Side-chain replacements in a minibinder against YgiN

The target was the quinol monooxygenase YgiN from Bacteroidota.

Target sequence: MQSTNNISLTAEIKILPGFEKEVLASAEMVWIATRKEIGCEAFLFNMKKEEPHVIVFFEVFKSQADFDAHVGFDHTVTFINFLKGKVVGDGPSLTFLNQYKD

Starting binder sequence: MKLKQPKLSEEQIEEFKEIAEELYERFKDVFSEEDIKQIKEKLEEFYESEDGNTLEFDENTSPKVQLFLILVFNTHKVKLNQ

Predicted starting complex, target first:
Amino acid sequence: MQSTNNISLTAEIKILPGFEKEVLASAEMVWIATRKEIGCEAFLFNMKKEEPHVIVFFEVFKSQADFDAHVGFDHTVTFINFLKGKVVGDGPSLTFLNQYKD
Amino acid sequence: MKLKQPKLSEEQIEEFKEIAEELYERFKDVFSEEDIKQIKEKLEEFYESEDGNTLEFDENTSPKVQLFLILVFNTHKVKLNQ
Repeated sequence: MQSTNNISLTAEIKILPGFEKEVLASAEMVWIATRKEIGCEAFLFNMKKEEPHVIVFFEVFKSQADFDAHVGFDHTVTFINFLKGKVVGDGPSLTFLNQYKD
Repeated sequence: MKLKQPKLSEEQIEEFKEIAEELYERFKDVFSEEDIKQIKEKLEEFYESEDGNTLEFDENTSPKVQLFLILVFNTHKVKLNQ
């Protein structure tokens, strides 16, 4: 049973041509690190089925404070800086969600 | 950026090396020769540090190397706290 205070979101990362290998590796590194955070309930690493250069992270954190902590961790900050010049918009596009049913 | 912790025991340093080696093998195909050189230099500085085991890097350190070193350090730190 998930908490009603969860922070649920998707992060979409559209990789620019020529940067696929290094962005995917860096995304995997941040994925490993984020799953070790005490406040992370889910961090699913997906590629769009019809657009394999587009990463979609499905993310759930236990609380707003846990999400704020995630944003400030060294692995998150370093990953976001790494994306500059390598992805559309120089970073992930975030969509915050309300859980309707779990 | 500076990642710092109290000086590690010899056993804790060996654990750190094992984590670094495992993660390096997982990601080595994305590292350039310069990245590999930076990783080696930073890890040697970390293992040989007199003032506590510190990883220190800046804008001259490849972003991939920065993220990798953060991953190694954090993976070991979680293990130390178990």

No binding measurements enter this account, and every structure and outcome is a computed prediction.

1. I70V vs. the starting design: predicted binding was about equivalent. In the binder's third helix, I70 lay against target D74, H75 and T78. Valine, shorter by a methyl group, kept D74 and H75 but lost T78, while binder L3 gained a contact with target D74. The site apparently tolerated a slightly smaller nonpolar group. The starting design remained the incumbent, the best design so far.

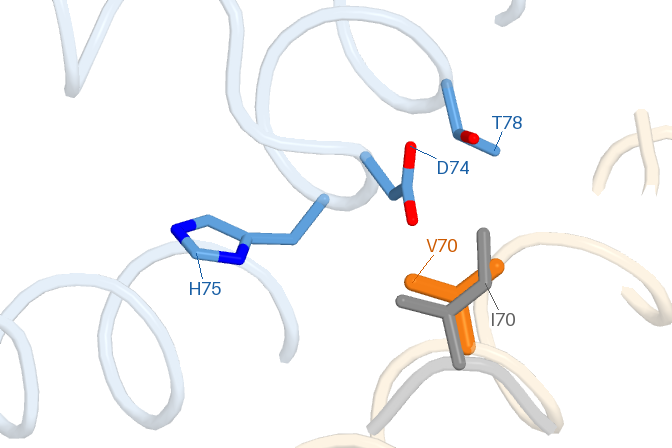
I70V beside target D74, H75 and T78, with the old side chain in gray, the new one in orange and target residues in blue. Here and below, any dashes link polar atoms that lie close in one sampled model; the text goes by what most predictions agree on, which may be fewer bonds.

2. Predicted affinity for the I70N variant went down sharply, and no reliable bound arrangement emerged. Asparagine is close to valine in size but carries a polar amide, which is costly to bury without hydrogen-bond partners. The contrast suggested that nonpolar character mattered more here than exact length. Binder I70 was kept.

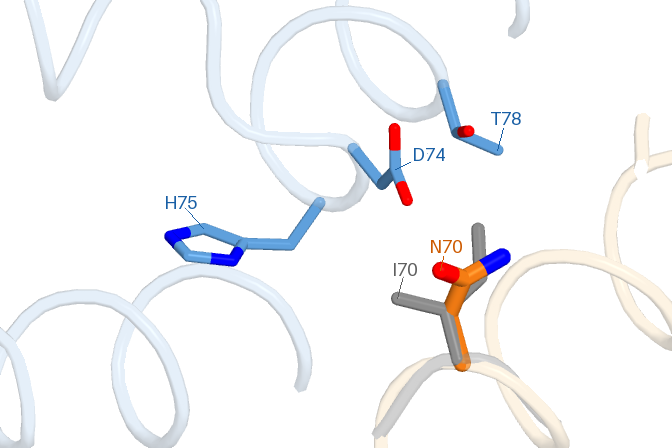
I70N laid onto the earlier design's pose, near target D74, H75 and T78.

3. Under K64N, the interface with the target was predicted to become weaker. Binder K64, in the third helix, rested on target F82. Asparagine kept that contact and added a hydrogen bond to target S26, yet the variant was set aside. The new bond may not have repaid the loss of lysine's hydrocarbon stem beside an aromatic ring.

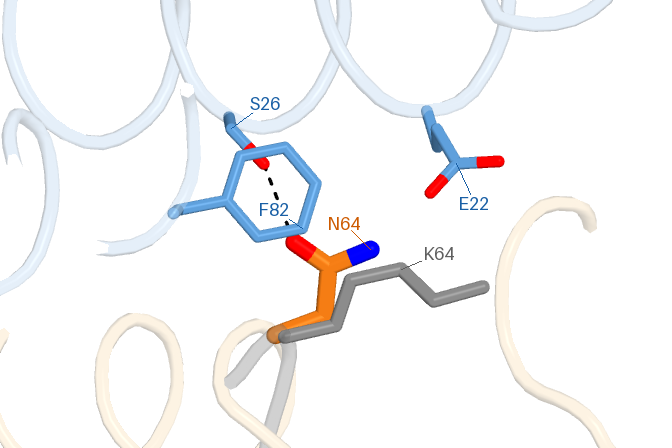
K64N with target E22, S26 and F82.

4. For the variant combining R26K and L67H, predicted affinity relative to the incumbent fell steeply. Binder R26, in the first helix, had formed a salt bridge with target E28 and touched I32. Binder L67, in the third, had nestled among target S26, M29, H75, T78 and F79. Lysine preserved the charge, whereas histidine brought a polar ring to a largely nonpolar site. The complex could not be modelled with confidence, and neither replacement could be blamed separately. Both were dropped.

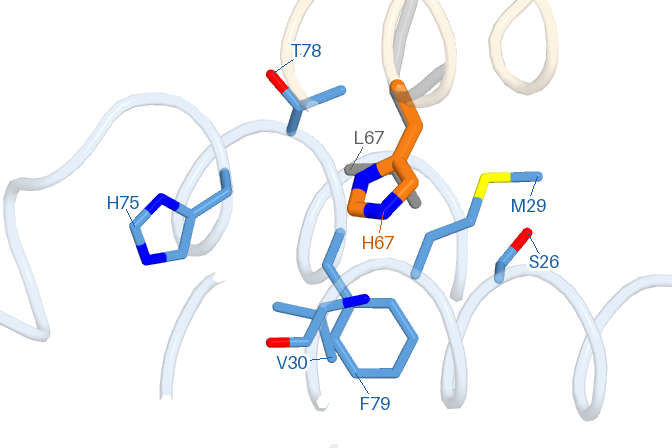
L67H laid onto the earlier design's pose, among target S26, M29, V30, H75, T78 and F79.

5. L67P with L71I vs. the incumbent: predicted binding was far weaker, with no dependable placement on the target. Binder L71, one helical turn beyond L67, had covered target M29, I32 and A33. Proline lacks the backbone NH that a helix needs for hydrogen bonding, and isoleucine branches closer to the backbone than leucine. Either could have disturbed the fit, and both leucines stayed.

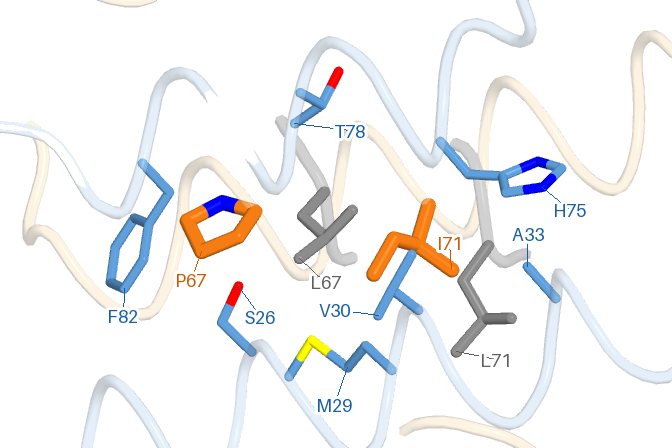
L67P and L71I with target S26, M29, V30, A33, H75, T78 and F82.

6. Predicted affinity for the variant carrying R26P and L71N dropped greatly, and its binding mode was uncertain. Proline removed the charge that had paired with target E28 and risked bending the binder's first helix. Asparagine put an amide where leucine had met the nonpolar target residues M29, I32 and A33. Each was a plausible cause, and the incumbent stood.

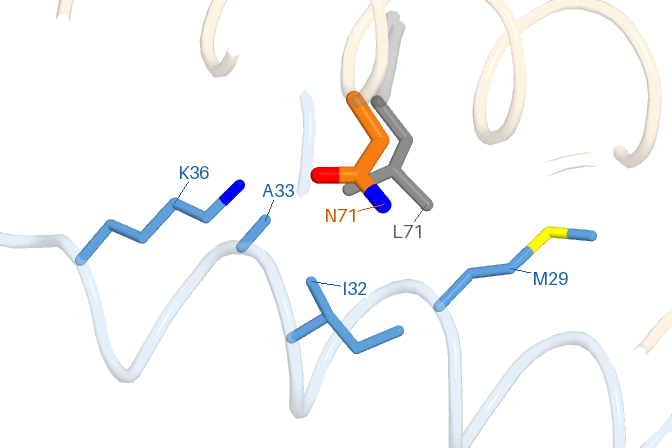
L71N with target M29, I32, A33 and K36.

7. Under F27M and K64R together, the interface was predicted to become much weaker. Binder F27, in the first helix, had spread its ring over target E28, M29 and I32. Methionine exchanged that flat surface for a flexible chain, while arginine kept a positive charge at the position facing target F82. No trustworthy complex resulted, and the pair was discarded with its effects unresolved.

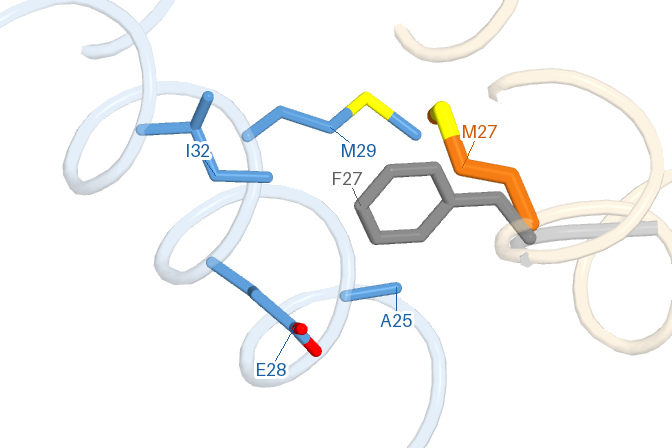
F27M laid onto the earlier design's pose, near target A25, E28, M29 and I32.

8. For the F27L variant, predicted affinity relative to the incumbent fell a long way, again without a well-defined complex. This replacement tested the position alone. Since leucine is also hydrophobic, the breadth and rigidity of phenylalanine probably mattered for covering target M29 and I32. Binder F27 was retained.

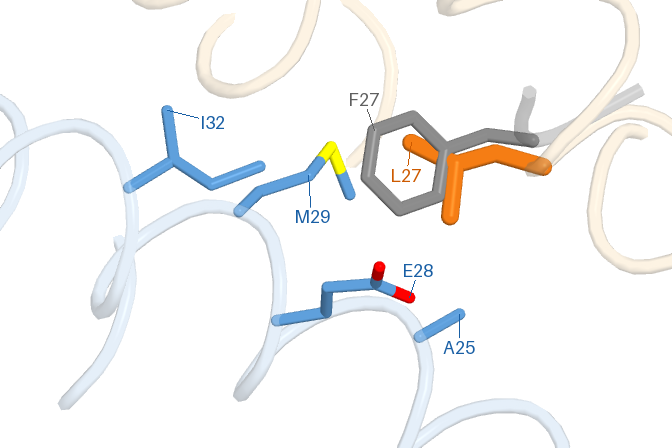
F27L with target A25, E28, M29 and I32.

9. K64L vs. the incumbent: predicted binding was far stronger. Binder K64 had touched only target F82, whereas leucine reached both F82 and M29. It seemed to bridge these hydrophobic side chains without bringing a charge or an amide near them, which would also explain why asparagine had done poorly. This variant became the incumbent.

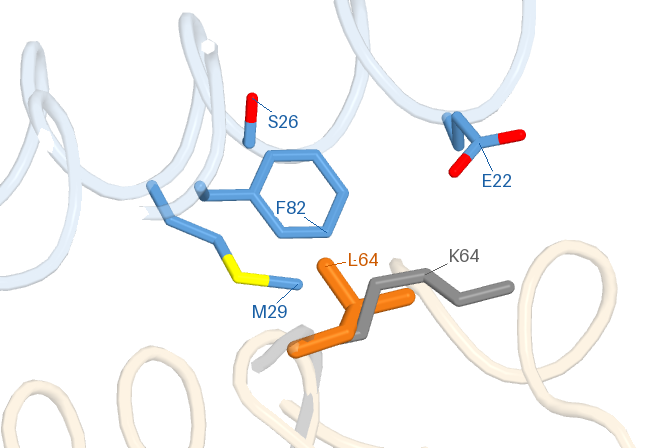
K64L with target E22, S26, M29 and F82.

10. Predicted affinity for the L67Y variant went down heavily, and the binder could not be placed reliably. Leucine had fitted between target S26, M29, H75, T78 and F79. Tyrosine's larger ring and hydroxyl were probably too much for so enclosed a site. Binder L67 stayed.

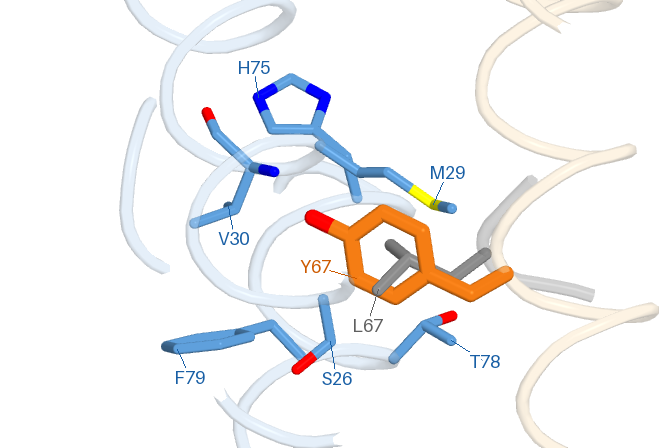
L67Y laid onto the earlier design's pose, among target S26, M29, V30, H75, T78 and F79.

11. Under D29S and L64W, the interface was predicted to become weaker. Binder D29, in the first helix, had made a backbone hydrogen bond with target K21, which serine only grazed. Tryptophan kept leucine's contacts with target M29 and F82 and added E22, A25 and S26. However, binder V30 lost target K21 and A25, and binder F68 lost target M29. The bulky ring may have displaced its neighbours, although the serine could also have contributed. Neither was adopted.

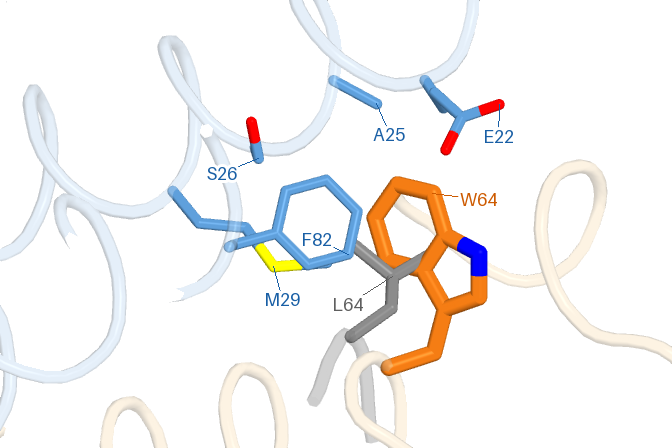
L64W with target E22, A25, S26, M29 and F82.

12. For the L71F variant, predicted affinity relative to the incumbent fell markedly. Phenylalanine still met target M29 and I32 but no longer A33. Binder V30 gained target E22, but binder F27 lost target I32, binder F31 lost target M29, and the backbone hydrogen bond between binder D29 and target K21 disappeared. The ring appeared to fit poorly enough to shift the first helix as well, so leucine was kept.

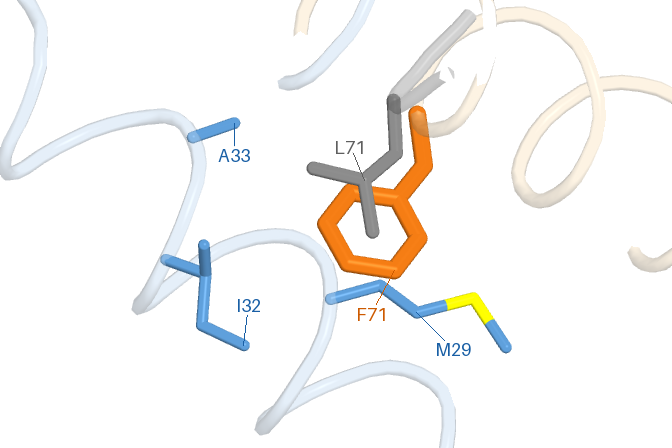
L71F with target M29, I32 and A33.

13. L64V vs. the incumbent: predicted binding was much weaker. Valine held on to target M29 but lost F82, apparently being too short to span the two. The same change in size had mattered little at binder position 70, showing that tolerance depended on the site. Binder L64 remained.

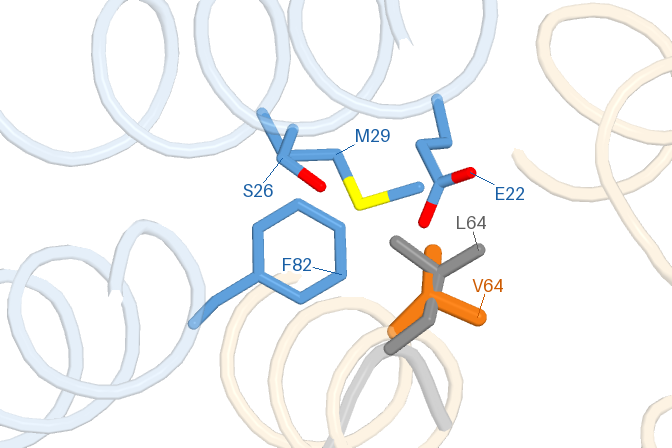
L64V with target E22, S26, M29 and F82.

14. Predicted affinity for the variant with F68R and I70V declined severely, leaving no credible bound model. Binder F68, in the third helix, had leaned on target M29, and arginine introduced a charge beside that nonpolar side chain. Because I70V alone had been about neutral in the starting design, suspicion fell on F68R, though it was not tested by itself. The incumbent was unchanged.

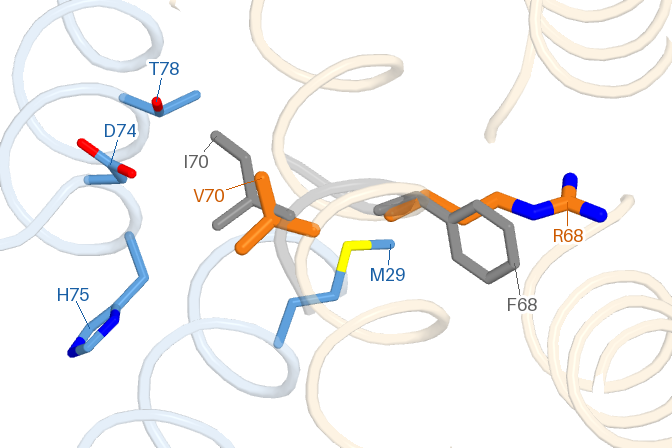
I70V and F68R with target M29, D74, H75 and T78.

15. Under F27H and L71G, the interface was predicted to become far weaker. Histidine touched target A25, E28 and M29 and hydrogen-bonded to E28, but lacked phenylalanine's contact with I32. Glycine merely brushed I32 and gave up M29 and A33. Elsewhere, binder D29 traded its backbone hydrogen bond with target K21 for a salt bridge, and binder V30 and L64 gained target E22 and S26, respectively. Binder F31 and I70 lost target M29 and D74, respectively. The new polar bonds seemingly could not offset the lost nonpolar cover, and both replacements were rejected.

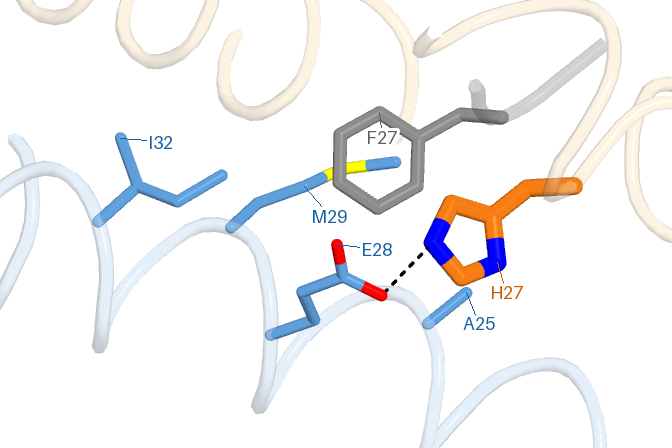
F27H with target A25, E28, M29 and I32.

16. For the variant with F27H alone, predicted affinity relative to the incumbent also fell steeply, and no convincing complex was obtained. Histidine was therefore damaging even with binder L71 intact. Taken with F27L, this suggested that the patch around target M29 and I32 needed a ring that was both broad and nonpolar. Phenylalanine stayed.

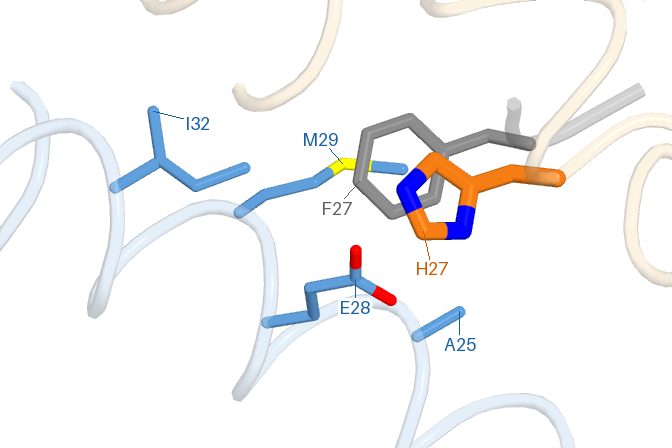
F27H with target A25, E28, M29 and I32.

17. Q12E with N74T vs. the incumbent: predicted binding was stronger. Binder position 12, in the first helix, had no lasting contact with the target as either glutamine or glutamate. Binder N74, in the third helix, had only skimmed target H75, and threonine made no persistent contact. The contacts did not explain the gain, nor could it be assigned to either replacement. Both entered the new incumbent.

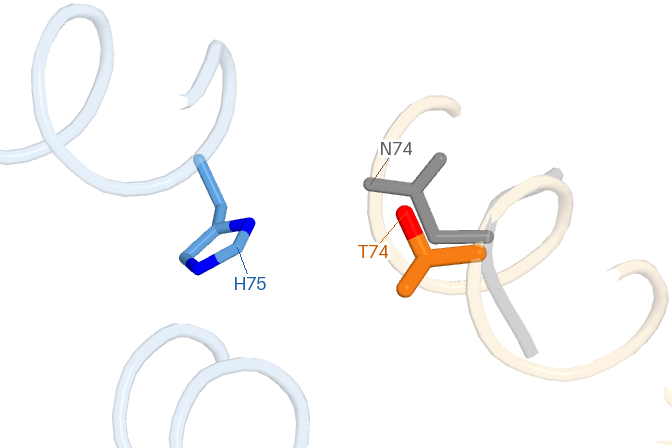
N74T near target H75.

18. Predicted affinity for the P63L variant went up. Binder P63, early in the third helix, had touched target F82, and leucine extended to N81 as well. Binder F27 gained target A25 and binder V30 gained target E22, while binder R26 lost target I32 and binder L67 lost target T78. The longer nonpolar side chain probably covered the area around F82 better, although the small shift across the interface may also have helped. This variant became the incumbent.

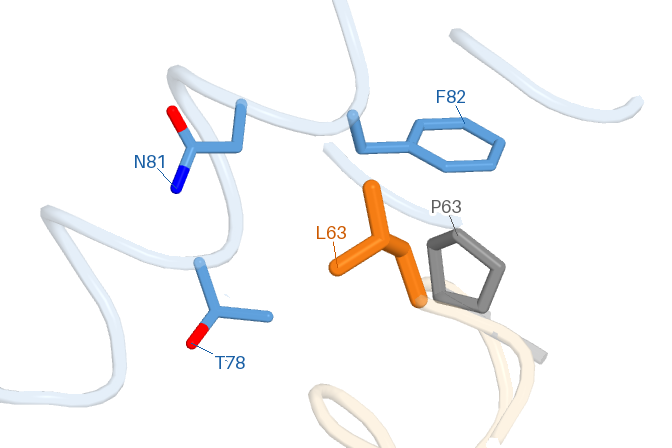
P63L with target T78, N81 and F82.

19. Under L64H, the interface was predicted to become weaker. Histidine touched target E22 and F82 and formed hydrogen bonds to S26 and the backbone of E22, but it lost leucine's contact with M29. Binder L67 regained target T78, while binder F27 and V30 lost target A25 and E22, respectively. As with asparagine, hydrogen bonding seemed a poor substitute for hydrocarbon at this position, and leucine was retained.

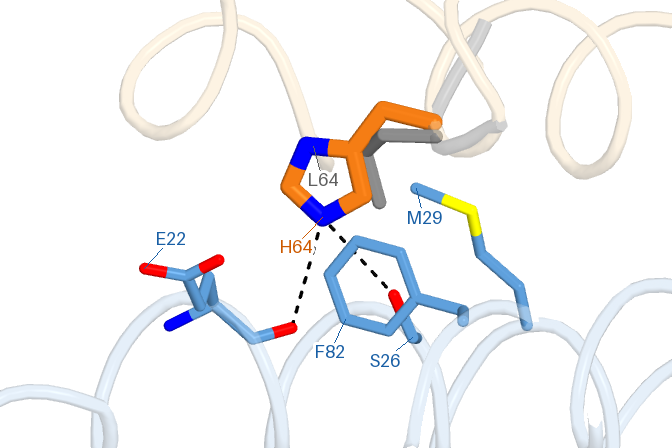
L64H with target E22, S26, M29 and F82.

The best design overall was that of variant 18, carrying Q12E, P63L, K64L and N74T. Its interface was modelled with confidence, and it was predicted to bind far better than the starting design.

Final binder sequence: MKLKQPKLSEEEIEEFKEIAEELYERFKDVFSEEDIKQIKEKLEEFYESEDGNTLEFDENTSLLVQLFLILVFTTHKVKLNQ

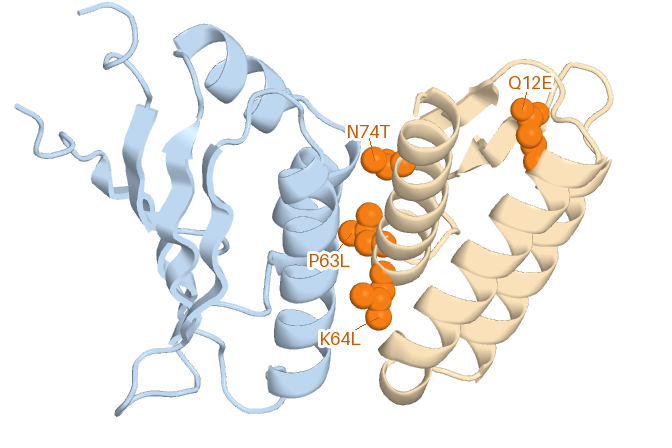
The whole final complex, with the target in pale blue, the binder in pale orange and the side chains that differ from the start as orange spheres.

Against this target, the predictions favored close nonpolar packing on a helical surface centred on target M29 and extending to I32 and F82. The binder's third helix supplied most of it. Leucine at 64 bridged target M29 and F82, and leucine at 63 covered N81 and F82. Binder L67 sat among target S26, M29, H75 and F79, and binder L71 covered target M29, I32 and A33. Position 70 accepted isoleucine or valine against target D74 and H75. From the first helix, position 27 called for phenylalanine over target M29 and I32.

Binder F31 and F68 added cover on target M29. At the rim, binder R26 formed a salt bridge with target E28, and binder D29 made a backbone hydrogen bond with target K21. These contacts persisted in the final design, but none of these residues was tested alone.

The predictions disfavored polar side chains at binder positions 27, 64 and 70, even where they formed new hydrogen bonds. They also disfavored aromatic bulk at 67 and 71, leucine at 27, and a side chain at 64 too short to reach target F82. What they favored was a hydrophobic side chain of the size and shape that each site could hold.